Engineer: A methionine lies among arginines on the strands of our target, a DUF2188 domain-containing protein from Catellatospora. The binder is an antibody Fv.

Target: MQRTVYRVMPAGQKWELREGERVVASHDRKEDLVNQARQTARDSKPSQLVIHDGEGRVEDESTYQDDPFPPAG

Starting design: VH: QVQLQQSGPELVRPGASVKISCKASGYSFTENVMNWVKQRPGQGLEWIGWIFPLYGITKYNEKFKGKATLTVDKSSSTAFMQLSSLTSEDSAVYFCATRVNDDKTYWGQGTTVTVSS VL: DIVMTQAAFSNPVTLGTSASISCRSSKSLVNSKGKIYLYWYLQRPGQSPQLLIYRVSNRASGVPDRFSGSGSGTDFALRISRVEAEDVGVYYCGQDSHFPTTFGTGTKLELK

Structure prediction before any mutation:
């Protein structure tokens, strides 16, 4: 299944949200960008959000996908 | 199996530049930072910087800004470090290293650079 | 930059006995998220460094259980029980809690 991959990366004094090589958002504060990034990824299912720390390590990873078999009700 | 294969030893003159390579295999090259580390004989390890290959984003130790330039070729899964304006202080073994996750750190075999007149 | 201090040589040990290697940082390695990125590496003669311990006390894959790590704040130790000949080399601590990444100068394990 093809998923859209988003990454939160450090970029100089700021943080960038990227889809592939394209910068889709930028914020001075990581927390603000992460909040926007989570919403962006949820709105673009199926998707994956990878959050990096300031040293480039993967800090967190989330996958967003609609449940093909939701609970009855 | 992860492997980092570095280019061979270099003997260079002061003032010249050298470019060493680190060819990666066995993991996602573009999605993991590649670090470079300097080791002088008897001195220990100094971190030079890293590059995130997917985007070409770099972060340098301030001590090596202007000395080291990190690049990648994504199509060949190869990272490069260029050292400029070489002096005897640049004579060292240089390692590339990546961390696929915290418990899996991989180092290249090292590239010896010898700067002599 | 965070200075990582190690003695240049361990206390000499006899094969089969224990060794302890200390590492002290100039600043607490507890980062803003409460995590400690303190690592131990072994460099055997003629080889590249090998990860032994990650995040203070966790053994890396394939590392024997005679290696253990401990510590907090600024004081850290690597303990090697039942030292073997293959354990000879230089042991480095490294920190990645604060930019830039820094390493100790290394401790050479000496056998008696």
């Amino acid at each position: 299944m093809q998923r859209t991959v988003y990454r939160v990366m450090p970029a100089g004094q700021k943080w960038e949200l990227r889809e592939g090589e394209r910068v889709v958002a930028s914020h001075d504060r990581k927390e603000d960008l992460v909040n926007q990034a989570r919403q962006t990824a949820r709105d673009s299912k199926p998707s994956q959000l990878v959050i990096h720390d300031g040293e480039g390590r993967v800090e967190d990873e989330s996958t967003y996908q609609d449940d093909p078999f939701p609970p009855a009700g | 199996q992860v492997q980092l294969q570095q280019s061979g030893p270099e003997l260079v003159r002061p003032g010249a530049s050298v470019k060493i390579s680190c060819k990666a295999s066995g993991y996602s090259f573009t999605e993991n930072v590649m670090n470079w580390v300097k080791q002088r004989p008897g001195q220990g390890l100094e971190w030079i910087g890293w590059i995130f290959p997917l985007y070409g984003i770099t972060k340098y130790n301030e001590k090596f800004k202007g000395k080291a330039t990190l690049t990648v070729d994504k199509s060949s899964s190869t990272a490069f470090m260029q050292l400029s304006s070489l002096t005897s202080e640049d004579s060292a073994v240089y390692f590339c290293a990546t961390r696929v996750n915290d418990d899996k750190t991989y180092w290249g075999q090292g590239t010896t650079v010898t700067v002599s007149s | 930059d965070i200075v990582m201090t190690q003695a240049a040589f361990s206390n000499p040990v006899t094969l089969g006995t224990s060794a302890s290697i200390s590492c002290r940082s100039s600043k607490s390695l507890v980062n803003s998220k409460g995590k400690i990125y303190l690592y131990w590496y072994l460099q055997r003669p003629g080889q590249s460094p090998q990860l032994l311990i990650y995040r203070v006390s966790n053994r890396a894959s394939g590392v024997p259980d005679r290696f253990s790590g401990s510590g907090s704040g600024t004081d850290f130790a690597l303990r090697i029980s039942r030292v073997e000949a293959e354990d000879v080399g230089v042991y480095y601590c490294g920190q990645d809690s604060h930019f830039p990444t820094t390493f100790g100068t290394g401790t050479k394990l000496e056998l008696k």

How do they meet?

Analyst: Every structure and binding outcome here comes from computational prediction, not measurement. Numbering is sequential along each chain. That methionine is target M9, covered by VH F52, Y55 and I57 of CDR-H2. Nearby, VH E31 forms a salt bridge with target R7. The site also includes a target loop running from G54 to V58, where VH K59 pairs with target E55 and VL D96 with target R57.

Engineer: Call the best design so far the template. Would VH W50Y be an affinity-maturing mutation?

Analyst: No, it erodes predicted affinity. In CDR-H2, the tryptophan rests against target P10, E55 and G56 and hydrogen-bonds to the E55 backbone. The variant has no reliable placement. Tyrosine probably cannot reproduce the indole's broad face and donor position, so tryptophan stays.

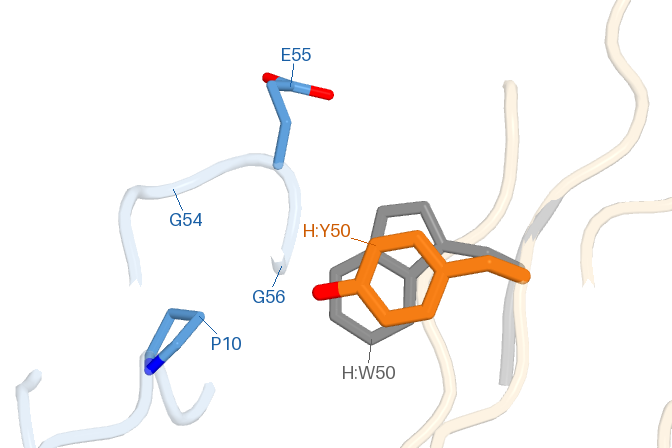
VH W50Y overlaid on the template's pose near target P10, G54, E55 and G56, with the old side chain gray, the new one orange and target residues blue. These views use one predicted model apiece and draw its polar contacts as dashes; the text goes by what most predictions agree on, which may be fewer bonds.

Engineer: Would VH L54V with VL K33G and Y37I be a gain or a loss for binding?

Analyst: A predicted loss. In the template, VH L54 lies against target R7, while in CDR-L1, VL Y37 meets target R57 and VL K33 grazes target E59. The variant's pose is uncertain. Smaller side chains may cover the arginines less well, but no single mutation can be blamed.

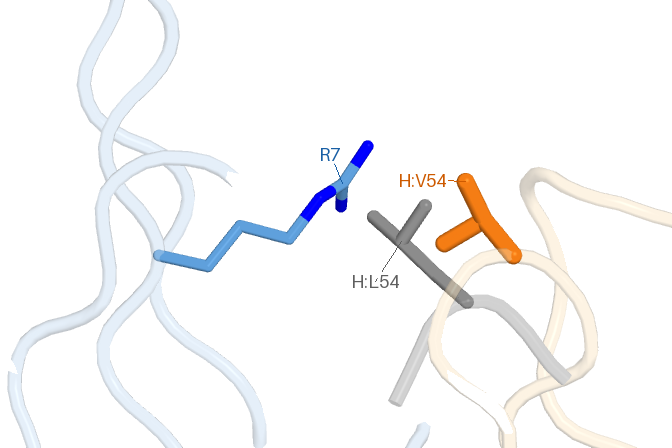
VH L54V beside target R7.

Engineer: Is binding worse or better with VH T30L plus VL K33N and F99H?

Analyst: Far better in the prediction, and this variant becomes the template. VH position 30 makes no lasting contact before or after, VL N33 gives up the faint touch on target E59, and VL H99 brushes target E55 as phenylalanine does. Elsewhere, VH D102 now settles against target R57. These small shifts do not explain so large a gain, and the credit cannot be divided.

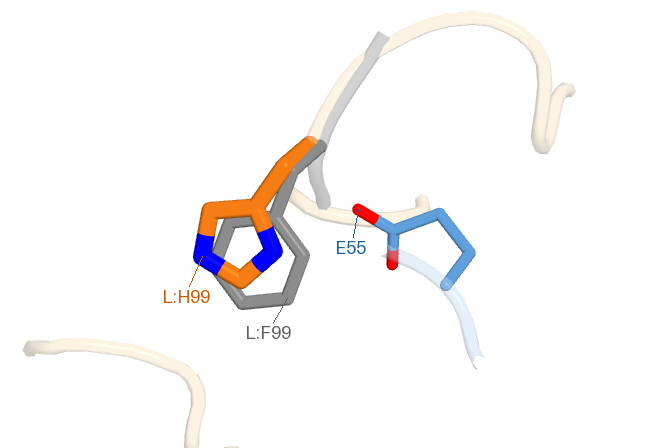
VL F99H beside target E55.

Engineer: How would you classify VH V33I and Y55F with VL Y37D: enhancing, neutral or detrimental?

Analyst: Strongly detrimental to modelled affinity, with no dependable pose. In the template, VH V33 sits against target G56, and VH Y55 spans target R7, M9, R18, G20 and E21, hydrogen-bonding to the G20 backbone. Phenylalanine lacks the hydroxyl, isoleucine adds bulk, and aspartate removes the VL ring beside target R57. Any of these could contribute.

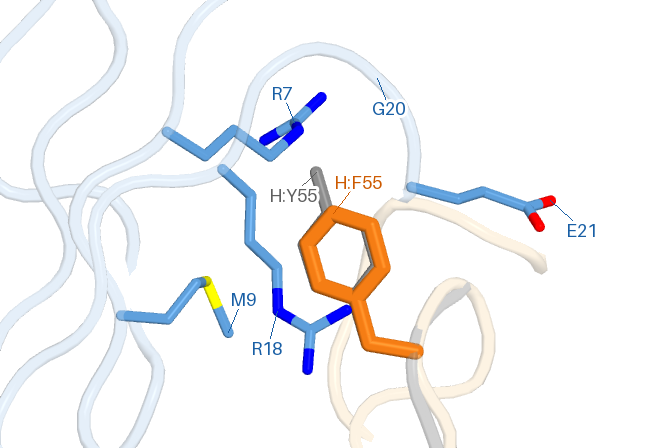
VH Y55F among target R7, M9, R18, G20 and E21.

Engineer: Are VH I57P and D102S with VL Y37N likely to strengthen binding?

Analyst: No, they are predicted to weaken it greatly. The template sets VH I57 against target M9, and both VH D102 and VL Y37 against target R57. The new contacts cannot be established. Proline may distort CDR-H2 while the other mutations uncover the arginine, disturbing both halves of the site.

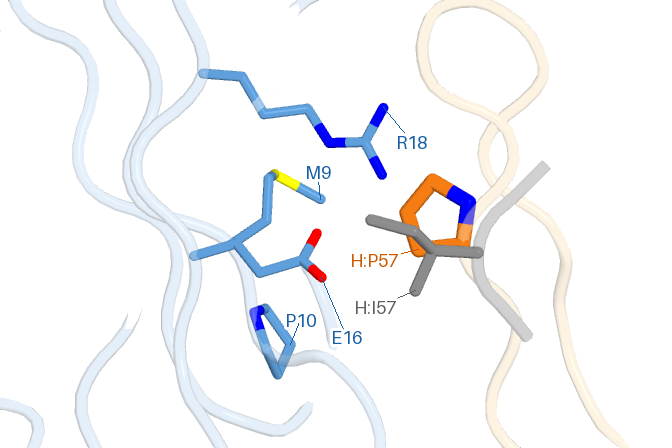
VH I57P overlaid on the template's pose near target M9, P10, E16 and R18.

Engineer: Would VH V33A with VL D96P mature affinity?

Analyst: No, computed affinity falls sharply, and no clear binding mode emerges. VL D96 in CDR-L3 holds target R57 through a salt bridge and a backbone hydrogen bond. Proline removes the charge and may reshape that backbone, while alanine may fall short of target G56, which VH V33 reaches.

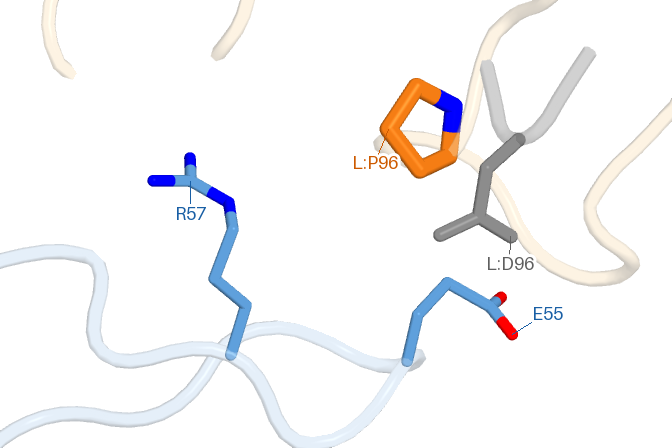
VL D96P near target E55 and R57.

Engineer: Would VL D96S alone be a gain or a loss?

Analyst: Neither, by the prediction, so the template stays. Serine keeps the backbone hydrogen bond to target R57 but loses the salt bridge, and VH D102 slips off that arginine. It also removes a negative charge close to target E55. Lost attraction and relieved repulsion may roughly cancel.

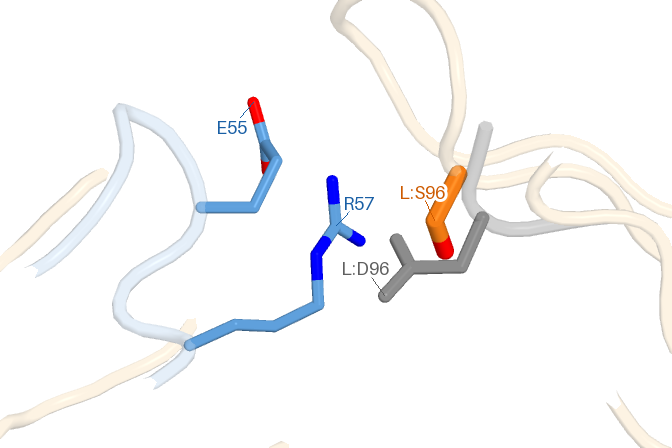
VL D96S near target E55 and R57.

Engineer: Is binding worse or better with VH L54Q and I57V plus VL Y37L?

Analyst: Much worse, as modelled, and the variant cannot be placed reliably. VH L54 only skims target R7 and E21 in this template, whereas VH I57 covers target M9 and VL Y37 supports target R57. Shortening the isoleucine and removing the ring could both loosen the fit, though neither is isolated.

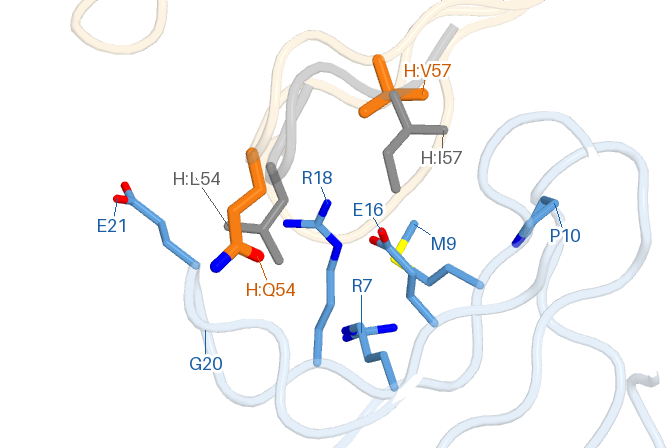
VH I57V and L54Q near target R7, M9, R18 and E21.

Engineer: Are VH F52Y and R99T with VL Y37H enhancing, neutral or detrimental?

Analyst: Highly detrimental in the prediction, leaving the pose unresolved. VH F52 nestles against target R7, M9 and H52. VH R99 in CDR-H3 puts a positive charge near target R57, which VL Y37 contacts. Threonine should remove that repulsion, but any benefit is apparently outweighed in this combination.

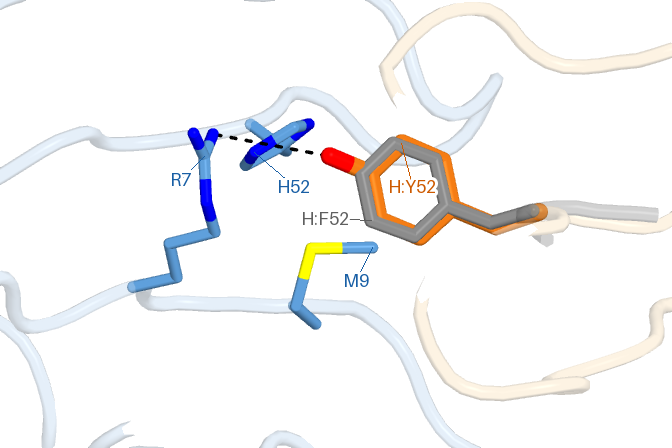
VH F52Y among target R7, M9 and H52.

Engineer: Is VL S32D likely to strengthen binding?

Analyst: No, it is predicted to be neutral and is not kept. Neither side chain at this CDR-L1 position engages the target steadily. Elsewhere, VH W50 gains a hydrogen bond to target E55, while VH F52 loses its contact with target R7.

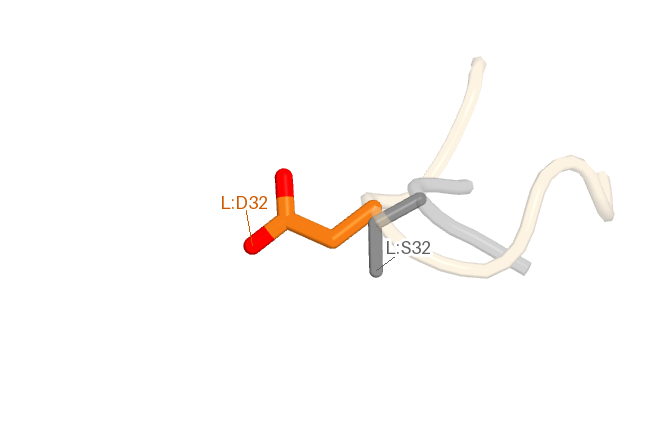
VL S32D, with no target residue close enough to draw.

Engineer: Would VH F52Y by itself count as affinity-maturing?

Analyst: No, it severely erodes predicted affinity. Phenylalanine's fit against target R7, M9 and H52 gives way to an uncertain pose. The only addition is a hydroxyl, which suggests this spot lacks either room for it or a partner to repay the cost of burying a polar group.

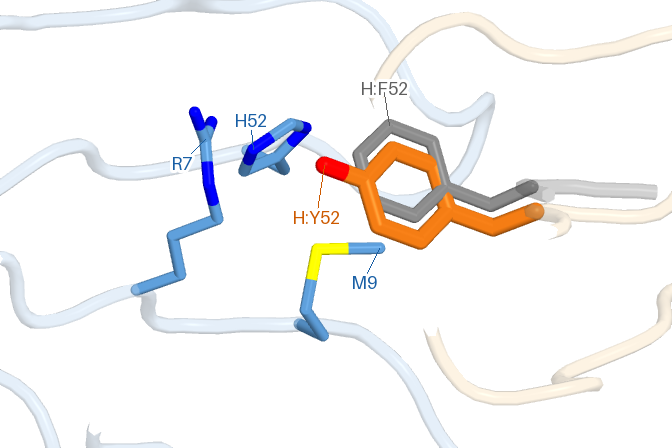
VH F52Y beside target R7, M9 and H52.

Engineer: Would VH Y55V be a gain or a loss?

Analyst: A large predicted loss. Tyrosine stretches across target R7, M9, R18 and E21 and bonds to the target G20 backbone, while the valine variant finds no trustworthy arrangement. A short, branched side chain probably cannot span that surface, although this does not separate the ring's role from the hydroxyl's.

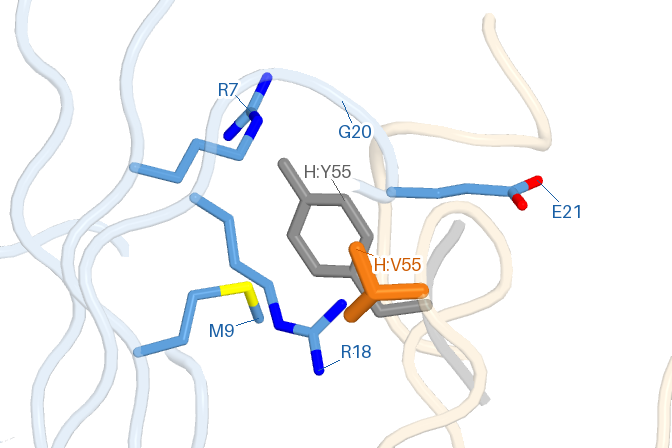
VH Y55V among target R7, M9, R18, G20 and E21.

Engineer: Is binding worse or better with VH D102N?

Analyst: Better, as computed, and this becomes the template. In CDR-H3, aspartate leans on target R57. Asparagine keeps that contact, reaches target V58 and hydrogen-bonds to its backbone. An amide can donate a hydrogen bond where a carboxylate cannot, which plausibly explains the gain at almost the same size.

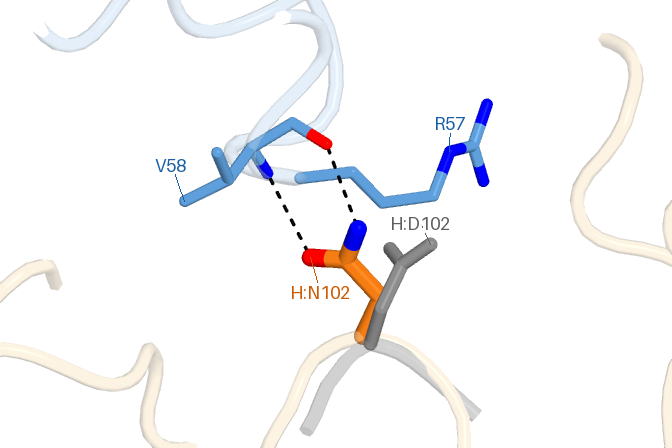
VH D102N beside target R57 and V58.

Engineer: How do you classify VH K104P with VL D96S: enhancing, neutral or detrimental?

Analyst: Enhancing for predicted affinity, and both enter the template. VH position 104 has no stable target contact either way. VL S96 again keeps the backbone bond to target R57 while shedding the salt bridge and the repulsion with target E55. VH W50 gains a hydrogen bond to that glutamate, and VH V33 leaves target G56. Proline may stiffen CDR-H3, but serine's neutral result comes from a different template, so neither mutation earns sole credit.

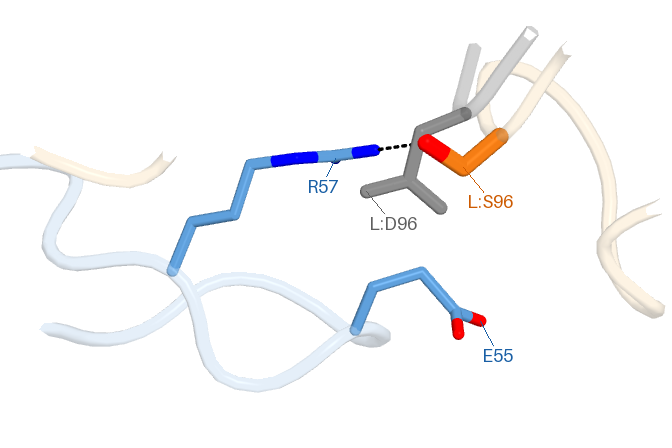
VL D96S beside target E55 and R57.

Engineer: Is VH S28N likely to strengthen binding?

Analyst: No, the expected effect is neutral, and serine stays. Neither residue at this CDR-H1 position holds on to the target. VH E31 gains close contact with target R7, without evident benefit.

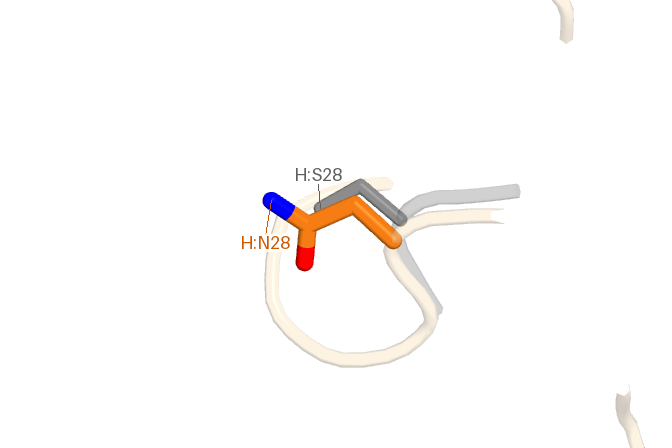
VH S28N, with no target residue near enough to show.

Engineer: Would VL S32D with N33K mature affinity?

Analyst: No, modelled affinity stays flat, and the template stands. VL position 32 still has no steady partner, the restored lysine grazes target E59, and VH V33 returns to target G56. This hints that VL N33 is dispensable, at least alongside the new aspartate.

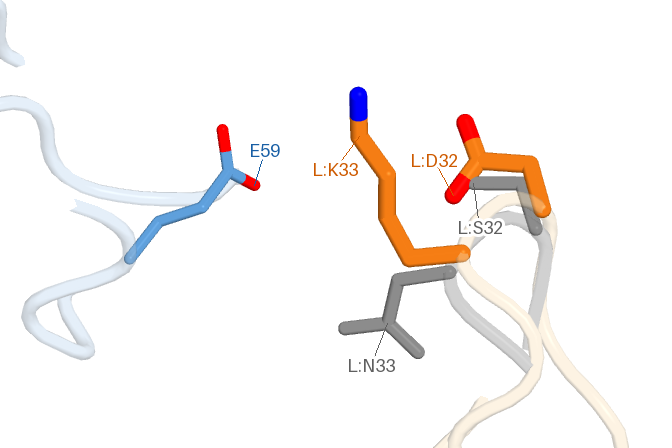
VL N33K and S32D with target E59.

Engineer: Would VH G56A be a gain or a loss?

Analyst: Neither in the prediction, so glycine remains. Although its CDR-H2 neighbors cover target M9, this position makes no persistent contact with either residue, which may be why a methyl is tolerated. VH V33 again regains target G56 without a clear advantage.

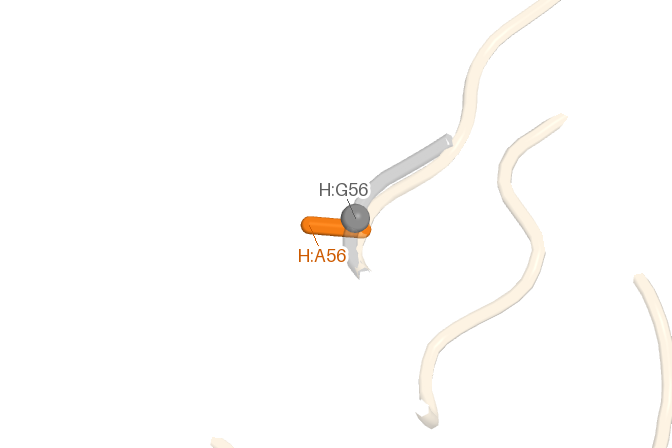
VH G56A, with no target residue within drawing range.

Engineer: Is binding worse or better with VH K59R and R99L plus VL S97W?

Analyst: Worse, as predicted, so none is kept. Like lysine, VH R59 bonds to the target G54 backbone and pairs with target E55, but its packing shifts from that glutamate to the glycine. VH L99 loses the hydrogen bond that arginine now makes to the target E55 backbone. VL W97 only brushes target D53 and R57, where serine brushes the latter, and VH V33 regains target G56. The lost bond is a plausible cause, but it is not isolated.

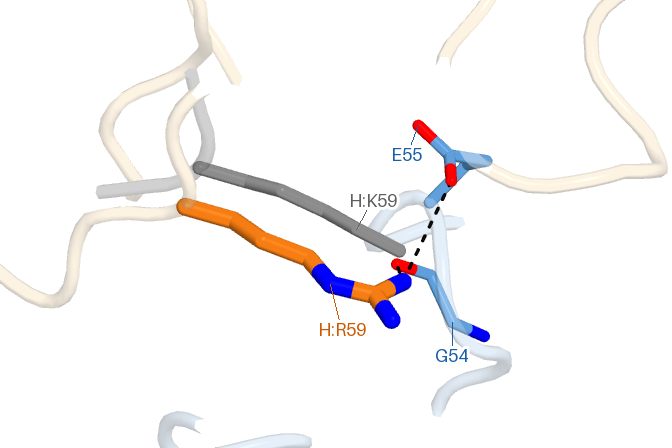
VH K59R beside target G54 and E55.

Engineer: Which design comes out best overall?

Analyst: The one carrying VH T30L, D102N and K104P with VL K33N, D96S and F99H. Its predicted binding is far better than the starting design's, and its interface is modelled with confidence.

Final design: VH: QVQLQQSGPELVRPGASVKISCKASGYSFLENVMNWVKQRPGQGLEWIGWIFPLYGITKYNEKFKGKATLTVDKSSSTAFMQLSSLTSEDSAVYFCATRVNNDPTYWGQGTTVTVSS VL: DIVMTQAAFSNPVTLGTSASISCRSSKSLVNSNGKIYLYWYLQRPGQSPQLLIYRVSNRASGVPDRFSGSGSGTDFALRISRVEAEDVGVYYCGQSSHHPTTFGTGTKLELK

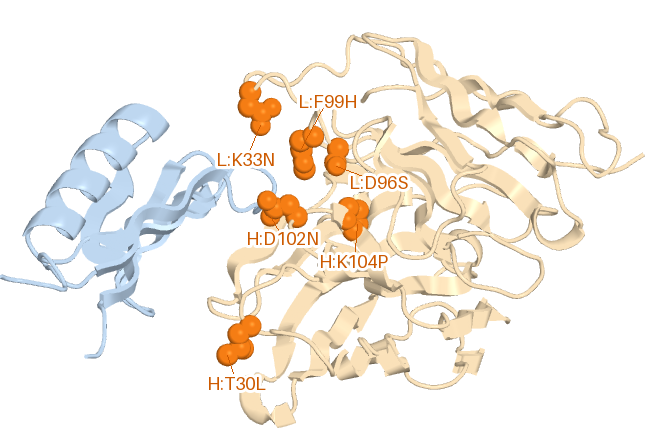
The whole final complex, with the target pale blue, the binder pale orange and side chains that differ from the start as orange spheres.

Engineer: What does this target want from a binder?

Analyst: The predictions favor particular aromatics over the strands around target M9 and P10: tryptophan at VH 50, phenylalanine at VH 52 and tyrosine at VH 55, each supported by a single-mutation variant. VH I57 adds hydrophobic cover, while VH E31 and framework K74 pair with target R7 and E21, though those charges are never varied.

Along the target loop, they favor hydrogen bonds to the backbone, most clearly from a neutral amide at VH 102 to target V58. VH K59 and R99 reach the backbone at target G54 and E55. Target R57 does not seem to need a salt bridge, since serine serves at VL 96. Tyrosine at VL 37 looks worth keeping, because every variant replacing it fares worse, although always alongside other mutations.

The predictions argue against shrinking VH W50 or Y55, adding a hydroxyl at VH 52 and, less certainly, putting proline at the contacting positions VH 57 and VL 96.